User: What chemical problem does this site on bacterial thioredoxin pose for a nanobody?

Target sequence: MNEITDNTYKDELAVIQPVILDFWAPWCQPCHAIAPVVEAIAAKYQDRIKICKVNADDNPLLTVKYDVRGLPTLILIKNSRAIDRRVGLVSQTHIESMIDHHSPTAALDEVTHAI

Starting nanobody: QVQLQESGGGLVAAGGSLRLSCAASGNTSNLYLMGWYRQAPGKERELVASILPKGYALYADSVKGRFTISRDNAKNTVYLAMASLKPEDTAVYYCAAADPSSRSPFFDRPSTFDYWGQGTQVTVSS

Co-folded model of the target and the binder:
């Protein structure tokens, strides 16, 4: 997974896929606990979602920009805009529901006979 | 164990300024979150400001632009500079701190903080 910073985020977020920002910090115990879940989601959604990690302690501009008020925070970015978030130790199912709700790729693959 | 000691409270006229200090002592090496809460009579304790180790700060909307939180990690001390004080800022101000074992993910909830000071009274006269 890509680590992004206050200096790199504009280029890293300039993509057509939805992006998940994973805000974390080394001192954040639940951030370490959610890491395997985020890795599983990265593998499952490989071509559909770009997942980036942001150290909240080291990147104050990004942390202010996205109004991060707790850790871990997962923020869903689409069309360069924050459209949803989850805070704390949330389940894989809740993260996937967030992605699937805002990811209309299934609608783009619409069933031809359902017209 | 961590002990927190506030100082700097008092009586001040509206429009005035105060600076609160809070020194942490004891086993302070793992403190990551420090902050200030306040409680007015008959009201719930509310966030004033909180600050992470490298200076990222959160403020209540009611104090943004008037109050500034800062910390000195070498002294294990957190400060609250209060300017343009209003009568509605009258409250007991509590210092708070948390270590990484926090039970809450949020920087702005009382349940996140493991250690609390005794409080210092701030009274703003009209």
């Amino acid at each position: 997974m890509n680590e992004i910073t206050d200096n790199t985020y504009k280029d890293e977020l300039a993509v057509i896929q939805p992006v998940i920002l994973d805000f974390w910090a080394p001192w954040c115990q639940p951030c370490h606990a959610i890491a395997p879940v985020v890795e599983a989601i990265a593998a499952k959604y490989q071509d559909r979602i770009k997942i980036c990690k942001v150290n909240a302690d080291d990147n104050p501009l990004l942390t202010v920009k996205y109004d991060v008020r707790g850790l871990p925070t997962l923020i869903l970015i689409k069309n360069s805009r924050a459209i949803d978030r989850r805070v704390g130790l949330v389940s894989q199912t809740h993260i996937e529901s967030m992605i699937d709700h805002h990811s209309p790729t299934a609608a783009l693959d619409e069933v031809t006979h359902a017209i | 164990q961590v002990q927190l000691q506030e100082s700097g409270g008092g009586l001040v006229a509206a429009g005035g300024s105060l600076r609160l200090s809070c020194a942490a002592s004891g086993n302070t090496s793992n403190l990551y979150l420090m902050g200030w809460y306040r409680q007015a009579p008959g009201k719930e304790r509310e966030l004033v400001a909180s600050i992470l180790p490298k200076g990222y700060a959160l403020y209540a909307d009611s104090v943004k632009g008037r109050f500034t939180i800062s910390r000195d990690n070498a002294k294990n001390t957190v400060y609250l500079a209060m300017a343009s004080l209003k009568p509605e800022d009258t409250a007991v101000y509590y210092c708070a701190a948390a270590d990484p074992s926090s039970r809450s993910p949020f920087f702005d909830r009382p349940s996140t903080f493991d250690y609390w000071g005794q409080g210092t009274q701030v009274t703003v006269s009209s």

Expert: The site mixes greasy side chains, exposed backbone and charges of both signs, so a binder has to cover nonpolar surface while giving polar groups partners in place of water. Every structure and binding effect described here is computed, and none is measured. Numbering is sequential along each chain, with no antibody scheme.

In the starting design, binder Y32 in CDR1 and L52 in CDR2 rest against target W27. Elsewhere in CDR2, K54 pairs with target D58, and Y56 lies on the helix residues T63 and V64. In CDR3, P105 and F107 make backbone hydrogen bonds to target loop residues L71 and R69, and D108 forms a salt bridge with R69. This design is the first incumbent, the best so far, against which a variant is judged.

User: What does K54R/L58E/P100E do to the binder?

Expert: It comes out far behind in the prediction, with no reliable pose. In the incumbent, K54 pairs with target D58, L58 leans on target R69, and P100 grazes target W27 and Q29. Two new carboxylates may be costly to bury, but no single mutation can be blamed.

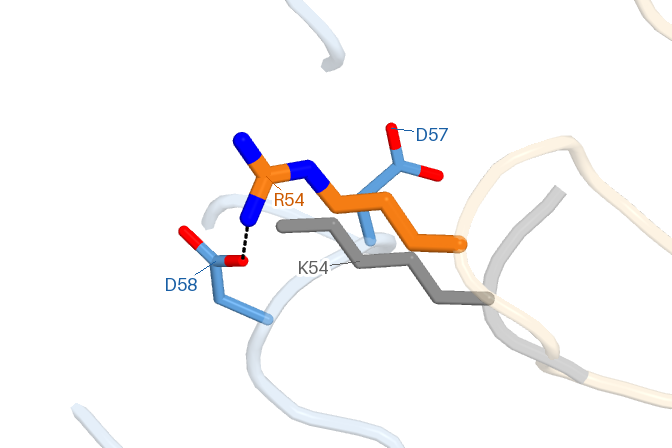
K54R near target D57 and D58, with the old side chain gray, the new one orange and target residues blue. Throughout, dashed lines are the polar contacts of just the one model drawn; the text goes by what most predictions agree on, which may be fewer bonds.

User: And K54R/Y56F/L58F, all in CDR2?

Expert: This variant comes out behind in the prediction. Binder R54 keeps the salt bridge to target D58, and F58 still meets target R69. Binder F56 stays on target T63 and V64 and adds P60, but without a hydroxyl it loses the hydrogen bond to the target's V68 backbone. That may contribute, though the mutation is not isolated.

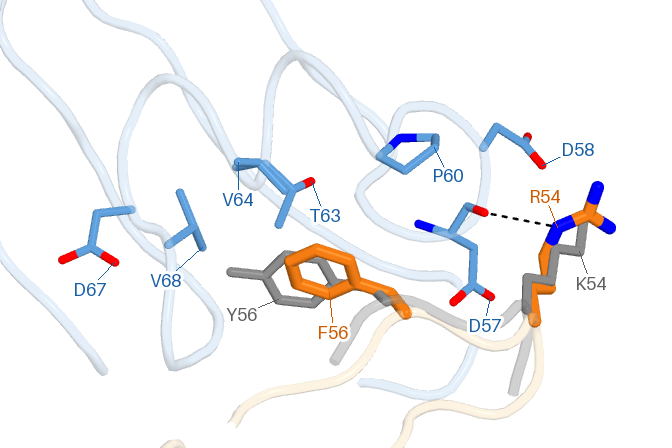
Y56F and K54R beside target D57, D58, T63, V64 and V68.

User: How about Y32F/P100K/P110E?

Expert: The prediction puts it about level with the incumbent. Binder F32 covers target W27 as tyrosine does, and K100 turns proline's glancing touch into packing on that ring. Binder E110 finds no steady partner, while D108 gains packing against target R69. The extra contact brings no net advantage, and nothing is carried forward.

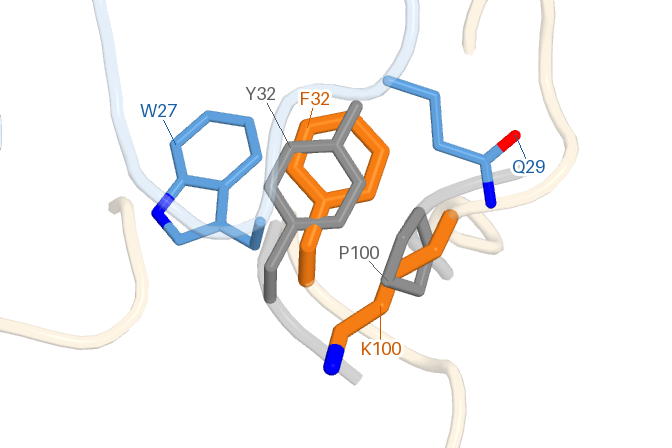
P100K and Y32F with target W27 and Q29.

User: What about Y32F alone?

Expert: Again the predicted result is essentially a tie. Either binder ring sits against target W27, which suggests that the hydroxyl adds little here. The incumbent stays.

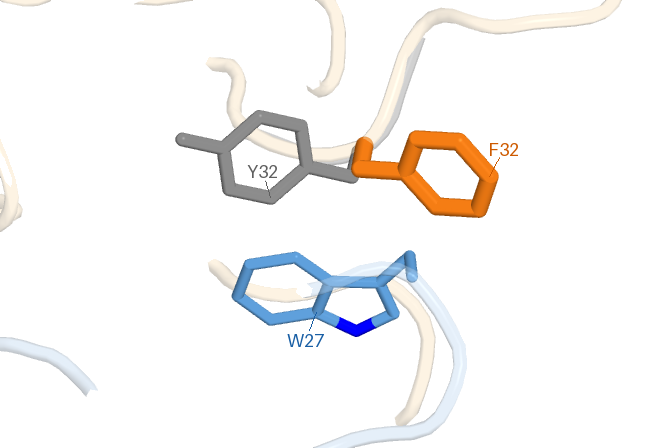
Y32F next to target W27.

User: What happens with P105T in CDR3?

Expert: It comes out even in the prediction and is not kept. Binder T105 retains the backbone hydrogen bond to target L71 and the contact with G88, trading V87 for P30. The bond uses main-chain atoms, so it can survive the loss of the proline ring.

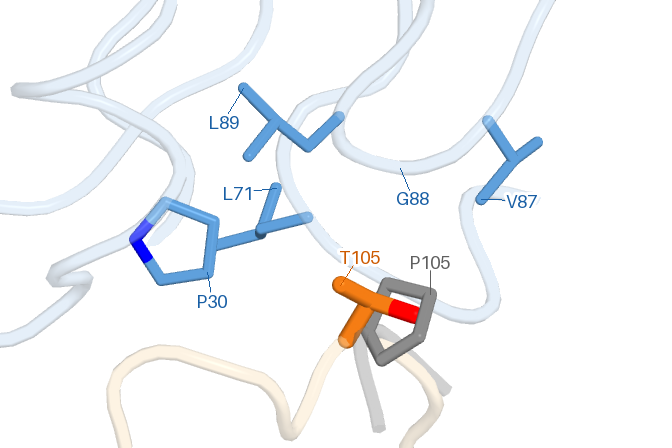
P105T among target P30, L71, V87 and G88.

User: And S111E, further along that loop?

Expert: The prediction hardly moves, so the incumbent stands. Neither serine nor glutamate at this binder position makes lasting contact with the target, and the new charge probably stays in water.

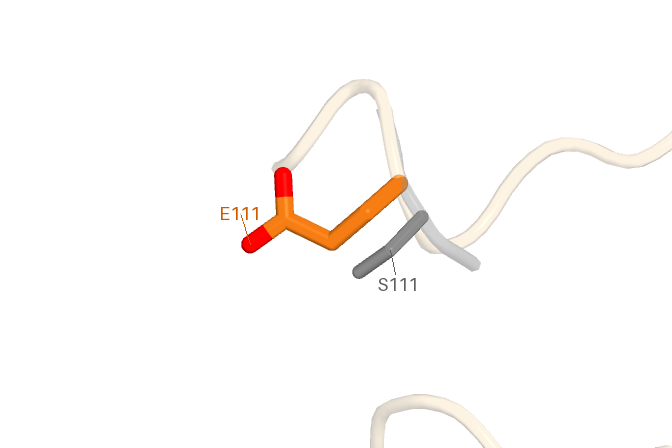
S111E, with no target residue near enough to draw.

User: How does L31I/P100K/D108E fare?

Expert: It draws level in the prediction and is set aside. Binder position 31 has no steady target contact with either residue, and K100 again lies against target W27. The longer binder E108 keeps the salt bridge to target R69 and also packs against it, without a net gain.

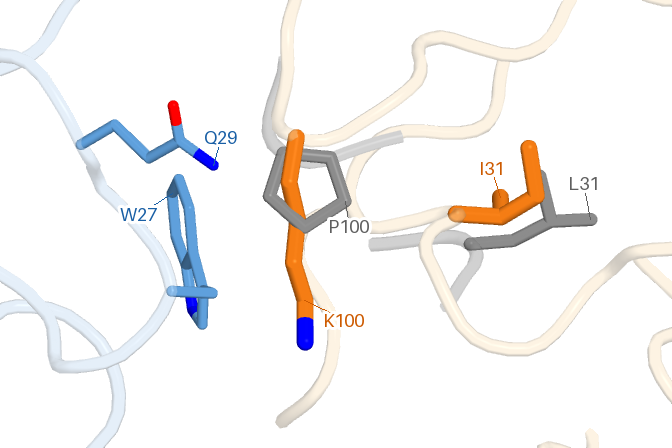
P100K and L31I, shown with target W27 and Q29.

User: What about Y56S/L58K/P105H?

Expert: This one falls far behind in the prediction, and its placement is uncertain. Serine is too small to reproduce binder Y56's cover of target T63 and V64. Lysine replaces a leucine that touches target R69, inviting repulsion, while histidine alters the residue bonded to target L71. Any of these could contribute.

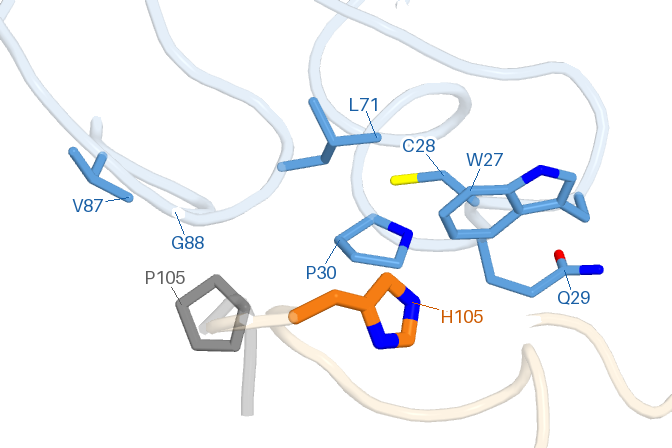
P105H near target W27, P30, L71 and V87.

User: And P53A/P105K/F107W?

Expert: Far behind in the prediction, with no dependable pose. In the incumbent, binder P53 only brushes target W27 and D57, P105 lies on target V87 and G88, and F107 fits among target W27, R69, G70 and L71. A bigger ring might crowd that spot, or lysine might suit its nonpolar neighbors poorly, but these remain guesses.

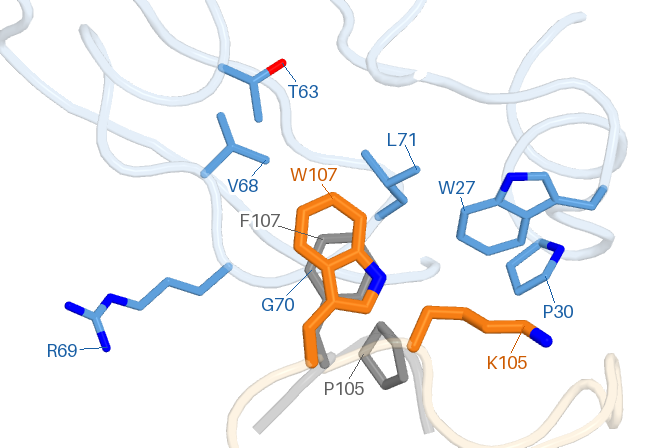
F107W and P105K with target W27, P30, R69, G70 and L71.

User: What does P100V/F107L/D108N give?

Expert: The prediction leaves it well behind, by a large margin and without a settled pose. Binder P100 has little contact to lose, but leucine shrinks the side chain on the target's R69 to L71 loop, and asparagine removes the charge paired with R69. Weakening two neighboring contacts together may be too much.

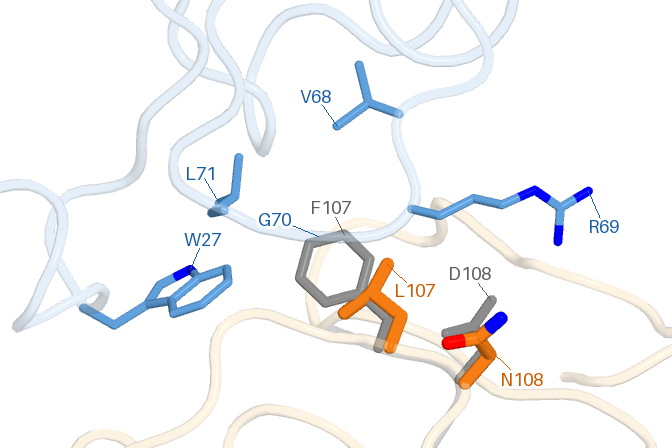
F107L and D108N, laid onto the earlier design's pose, beside target W27, R69, G70 and L71.

User: And P53S/Y56V/F107L?

Expert: It comes out about even in the prediction, so the incumbent holds. Binder S53 just brushes target D57. Binder V56 touches target P60 and T63, giving up V64 and the V68 hydrogen bond. Binder L107 loses target L71 but keeps W27, G70 and R69, backbone bond included.

A new backbone hydrogen bond from binder Y59 to target R69 may compensate. So neither Y56's hydroxyl nor F107's ring is indispensable in every setting.

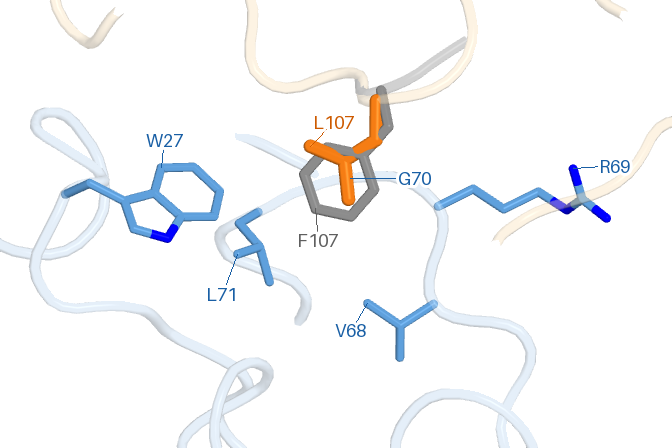
F107L against target W27, R69, G70 and L71.

User: What about L52S/P53G/P105E?

Expert: The variant comes out far behind in the prediction, and no pose can be trusted. Serine removes most of the binder side chain that L52 lays on target W27, glycine may loosen CDR2, and glutamate brings charge near target V87. Their separate effects are unknown.

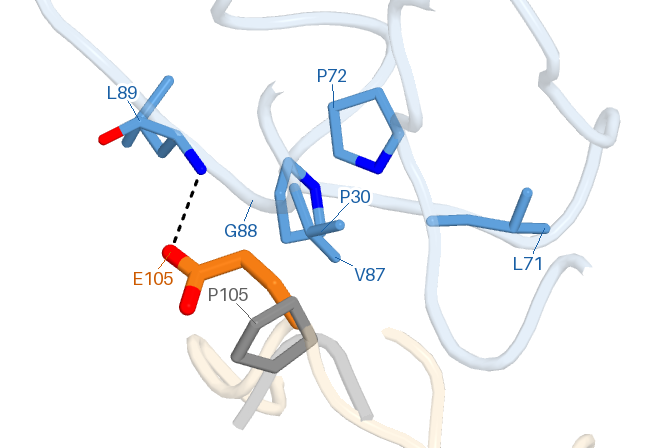
P105E near target P30, L71, V87 and G88.

User: How does Y32F/P100K/P105Y do?

Expert: It comes out far ahead in the prediction and becomes the incumbent. Binder F32 and K100 both pack on target W27. Binder Y105 keeps the backbone bond to target L71, leaves V87 and G88, and covers W27, C28 and P30, adding a hydrogen bond to W27's backbone.

Tyrosine plausibly suits this spot because its ring covers nonpolar surface while its hydroxyl can satisfy exposed backbone. The other two mutations made no net difference alongside P110E, which points toward P105Y, though it may need their company.

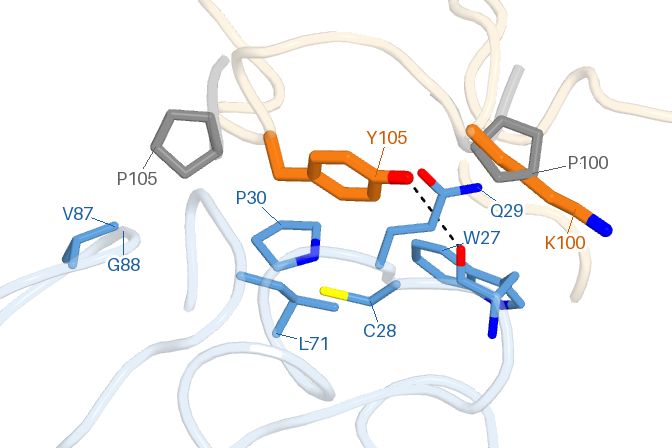
P105Y and P100K around target W27, C28, Q29, P30 and L71.

User: What does S101A do on that background?

Expert: It ties with the new incumbent in the prediction and is not kept. Serine and alanine at this binder position both merely graze target Q29, so the hydroxyl appears to matter little.

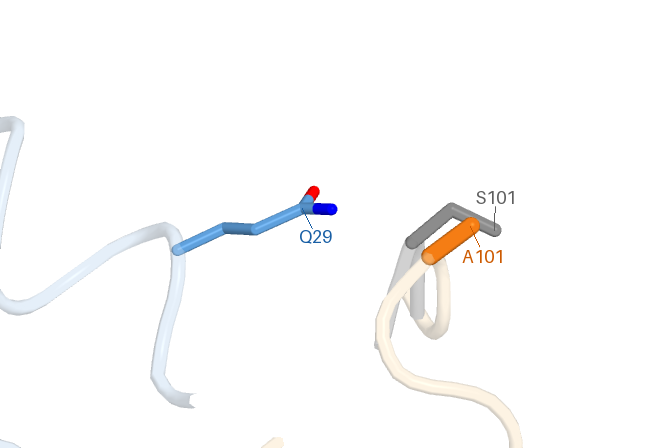
S101A beside target Q29.

User: And P53D/K100F/F107P?

Expert: In the prediction it lands far behind, with no credible pose. Binder P53 and K100 both rest on target W27 in the incumbent, and aspartate at 53 would put a negative charge near target D57. Proline at 107 lacks an amide hydrogen and restricts the chain, which could disrupt the backbone pairing with target R69. None of these explanations is tested separately.

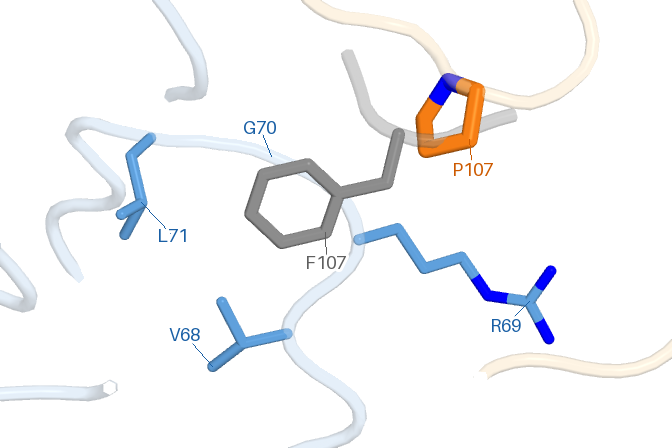
F107P, laid onto the earlier design's pose, with target V68, R69, G70 and L71.

User: What about D114N?

Expert: This mutation comes out ahead in the prediction and is carried forward. Binder position 114, in CDR3, has no steady target contact before or after, although binder P53 gains packing on target D57. An indirect effect of charge or loop shape is possible, but the contacts do not really explain the gain.

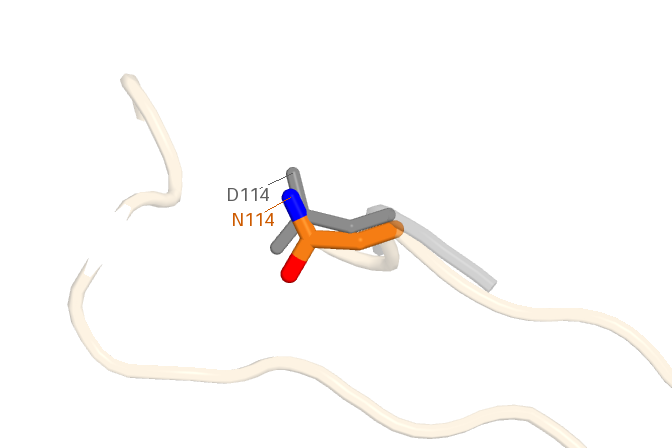
D114N, with no target residue close enough to show.

User: And L31I/D108E/S111E?

Expert: The prediction places it ahead, and all three mutations enter the incumbent. Binder positions 31 and 111 still have no steady partner, while E108 adds packing to the salt bridge with target R69. Its extra methylene may help it lie along the arginine. Yet each mutation appeared earlier in a variant that only tied, so the benefit seems to depend on the combination or the background.

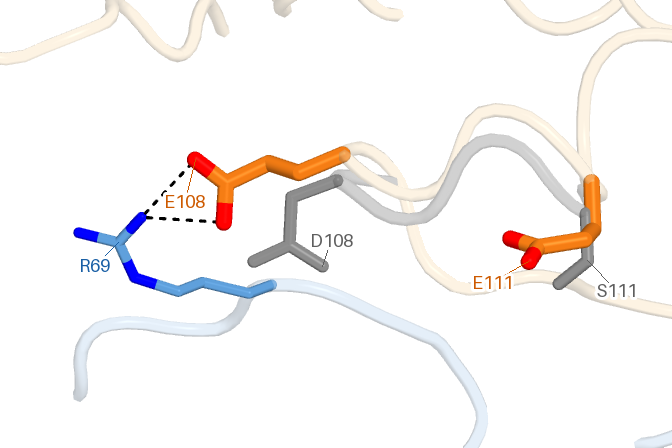
D108E and S111E, shown with target R69.

User: How does L52T/Y56W/E108D compare?

Expert: It comes out far behind in the prediction. Binder T52 still touches target W27 and gains a hydrogen bond to D57, while D108 keeps both packing and salt bridge with target R69. Binder W56 holds target T63 and reaches A56, V68 and L71, but loses V64 and the hydrogen bond to V68's backbone. Binder P53 also loses its packing on target D57. The larger ring may displace CDR2, though the contacts alone do not account for so large a drop.

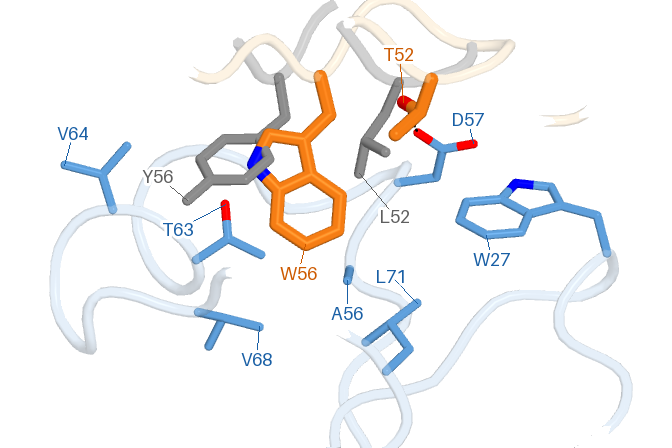
Y56W and L52T among target W27, D57, T63, V64, V68 and L71.

User: Which design is best overall?

Expert: The one carrying L31I/Y32F/P100K/P105Y/D108E/S111E/D114N, which comes out far ahead of the start in the prediction, with a confidently modelled interface.

Final nanobody: QVQLQESGGGLVAAGGSLRLSCAASGNTSNIFLMGWYRQAPGKERELVASILPKGYALYADSVKGRFTISRDNAKNTVYLAMASLKPEDTAVYYCAAADKSSRSYFFERPETFNYWGQGTQVTVSS

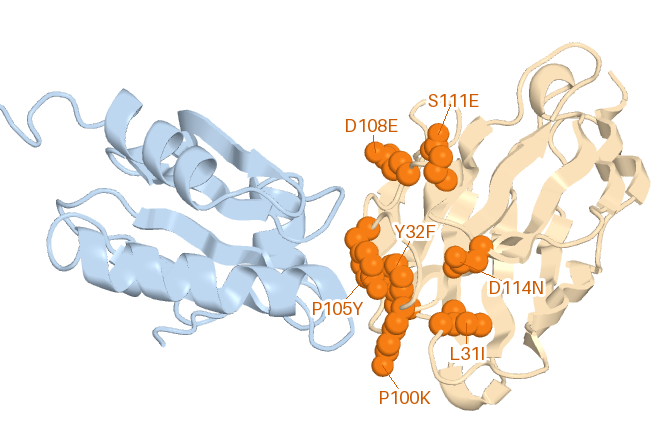
The whole final complex, with the target pale blue, the binder pale orange and side chains that differ from the start as orange spheres.

User: So what does this target want from a binder?

Expert: The predictions favor surrounding target W27 with nonpolar surface, supplied here by binder F32, L52, P53, K100, Y105 and F107. Tyrosine at 105 is the likeliest source of the largest gain. Positions 105 and 107 also supply backbone hydrogen bonds to target L71 and R69, and 107 suits phenylalanine, with leucine tolerated in one combination. Between them, F106 covers target V87.

Around that core, the predictions favor a positive residue at binder 54 for target D58, an acid at 108 for target R69, and leucine at 58 against the same arginine. Tyrosine at 56 is the best-supported choice for target T63, V64 and the V68 backbone.

They argue against combinations that shrink L52, put charge at 53, 58 or 105, place tryptophan at 56, place tryptophan or proline at 107, or neutralize 108. Each warning comes from variants with several mutations, so none establishes the cost of one substitution alone.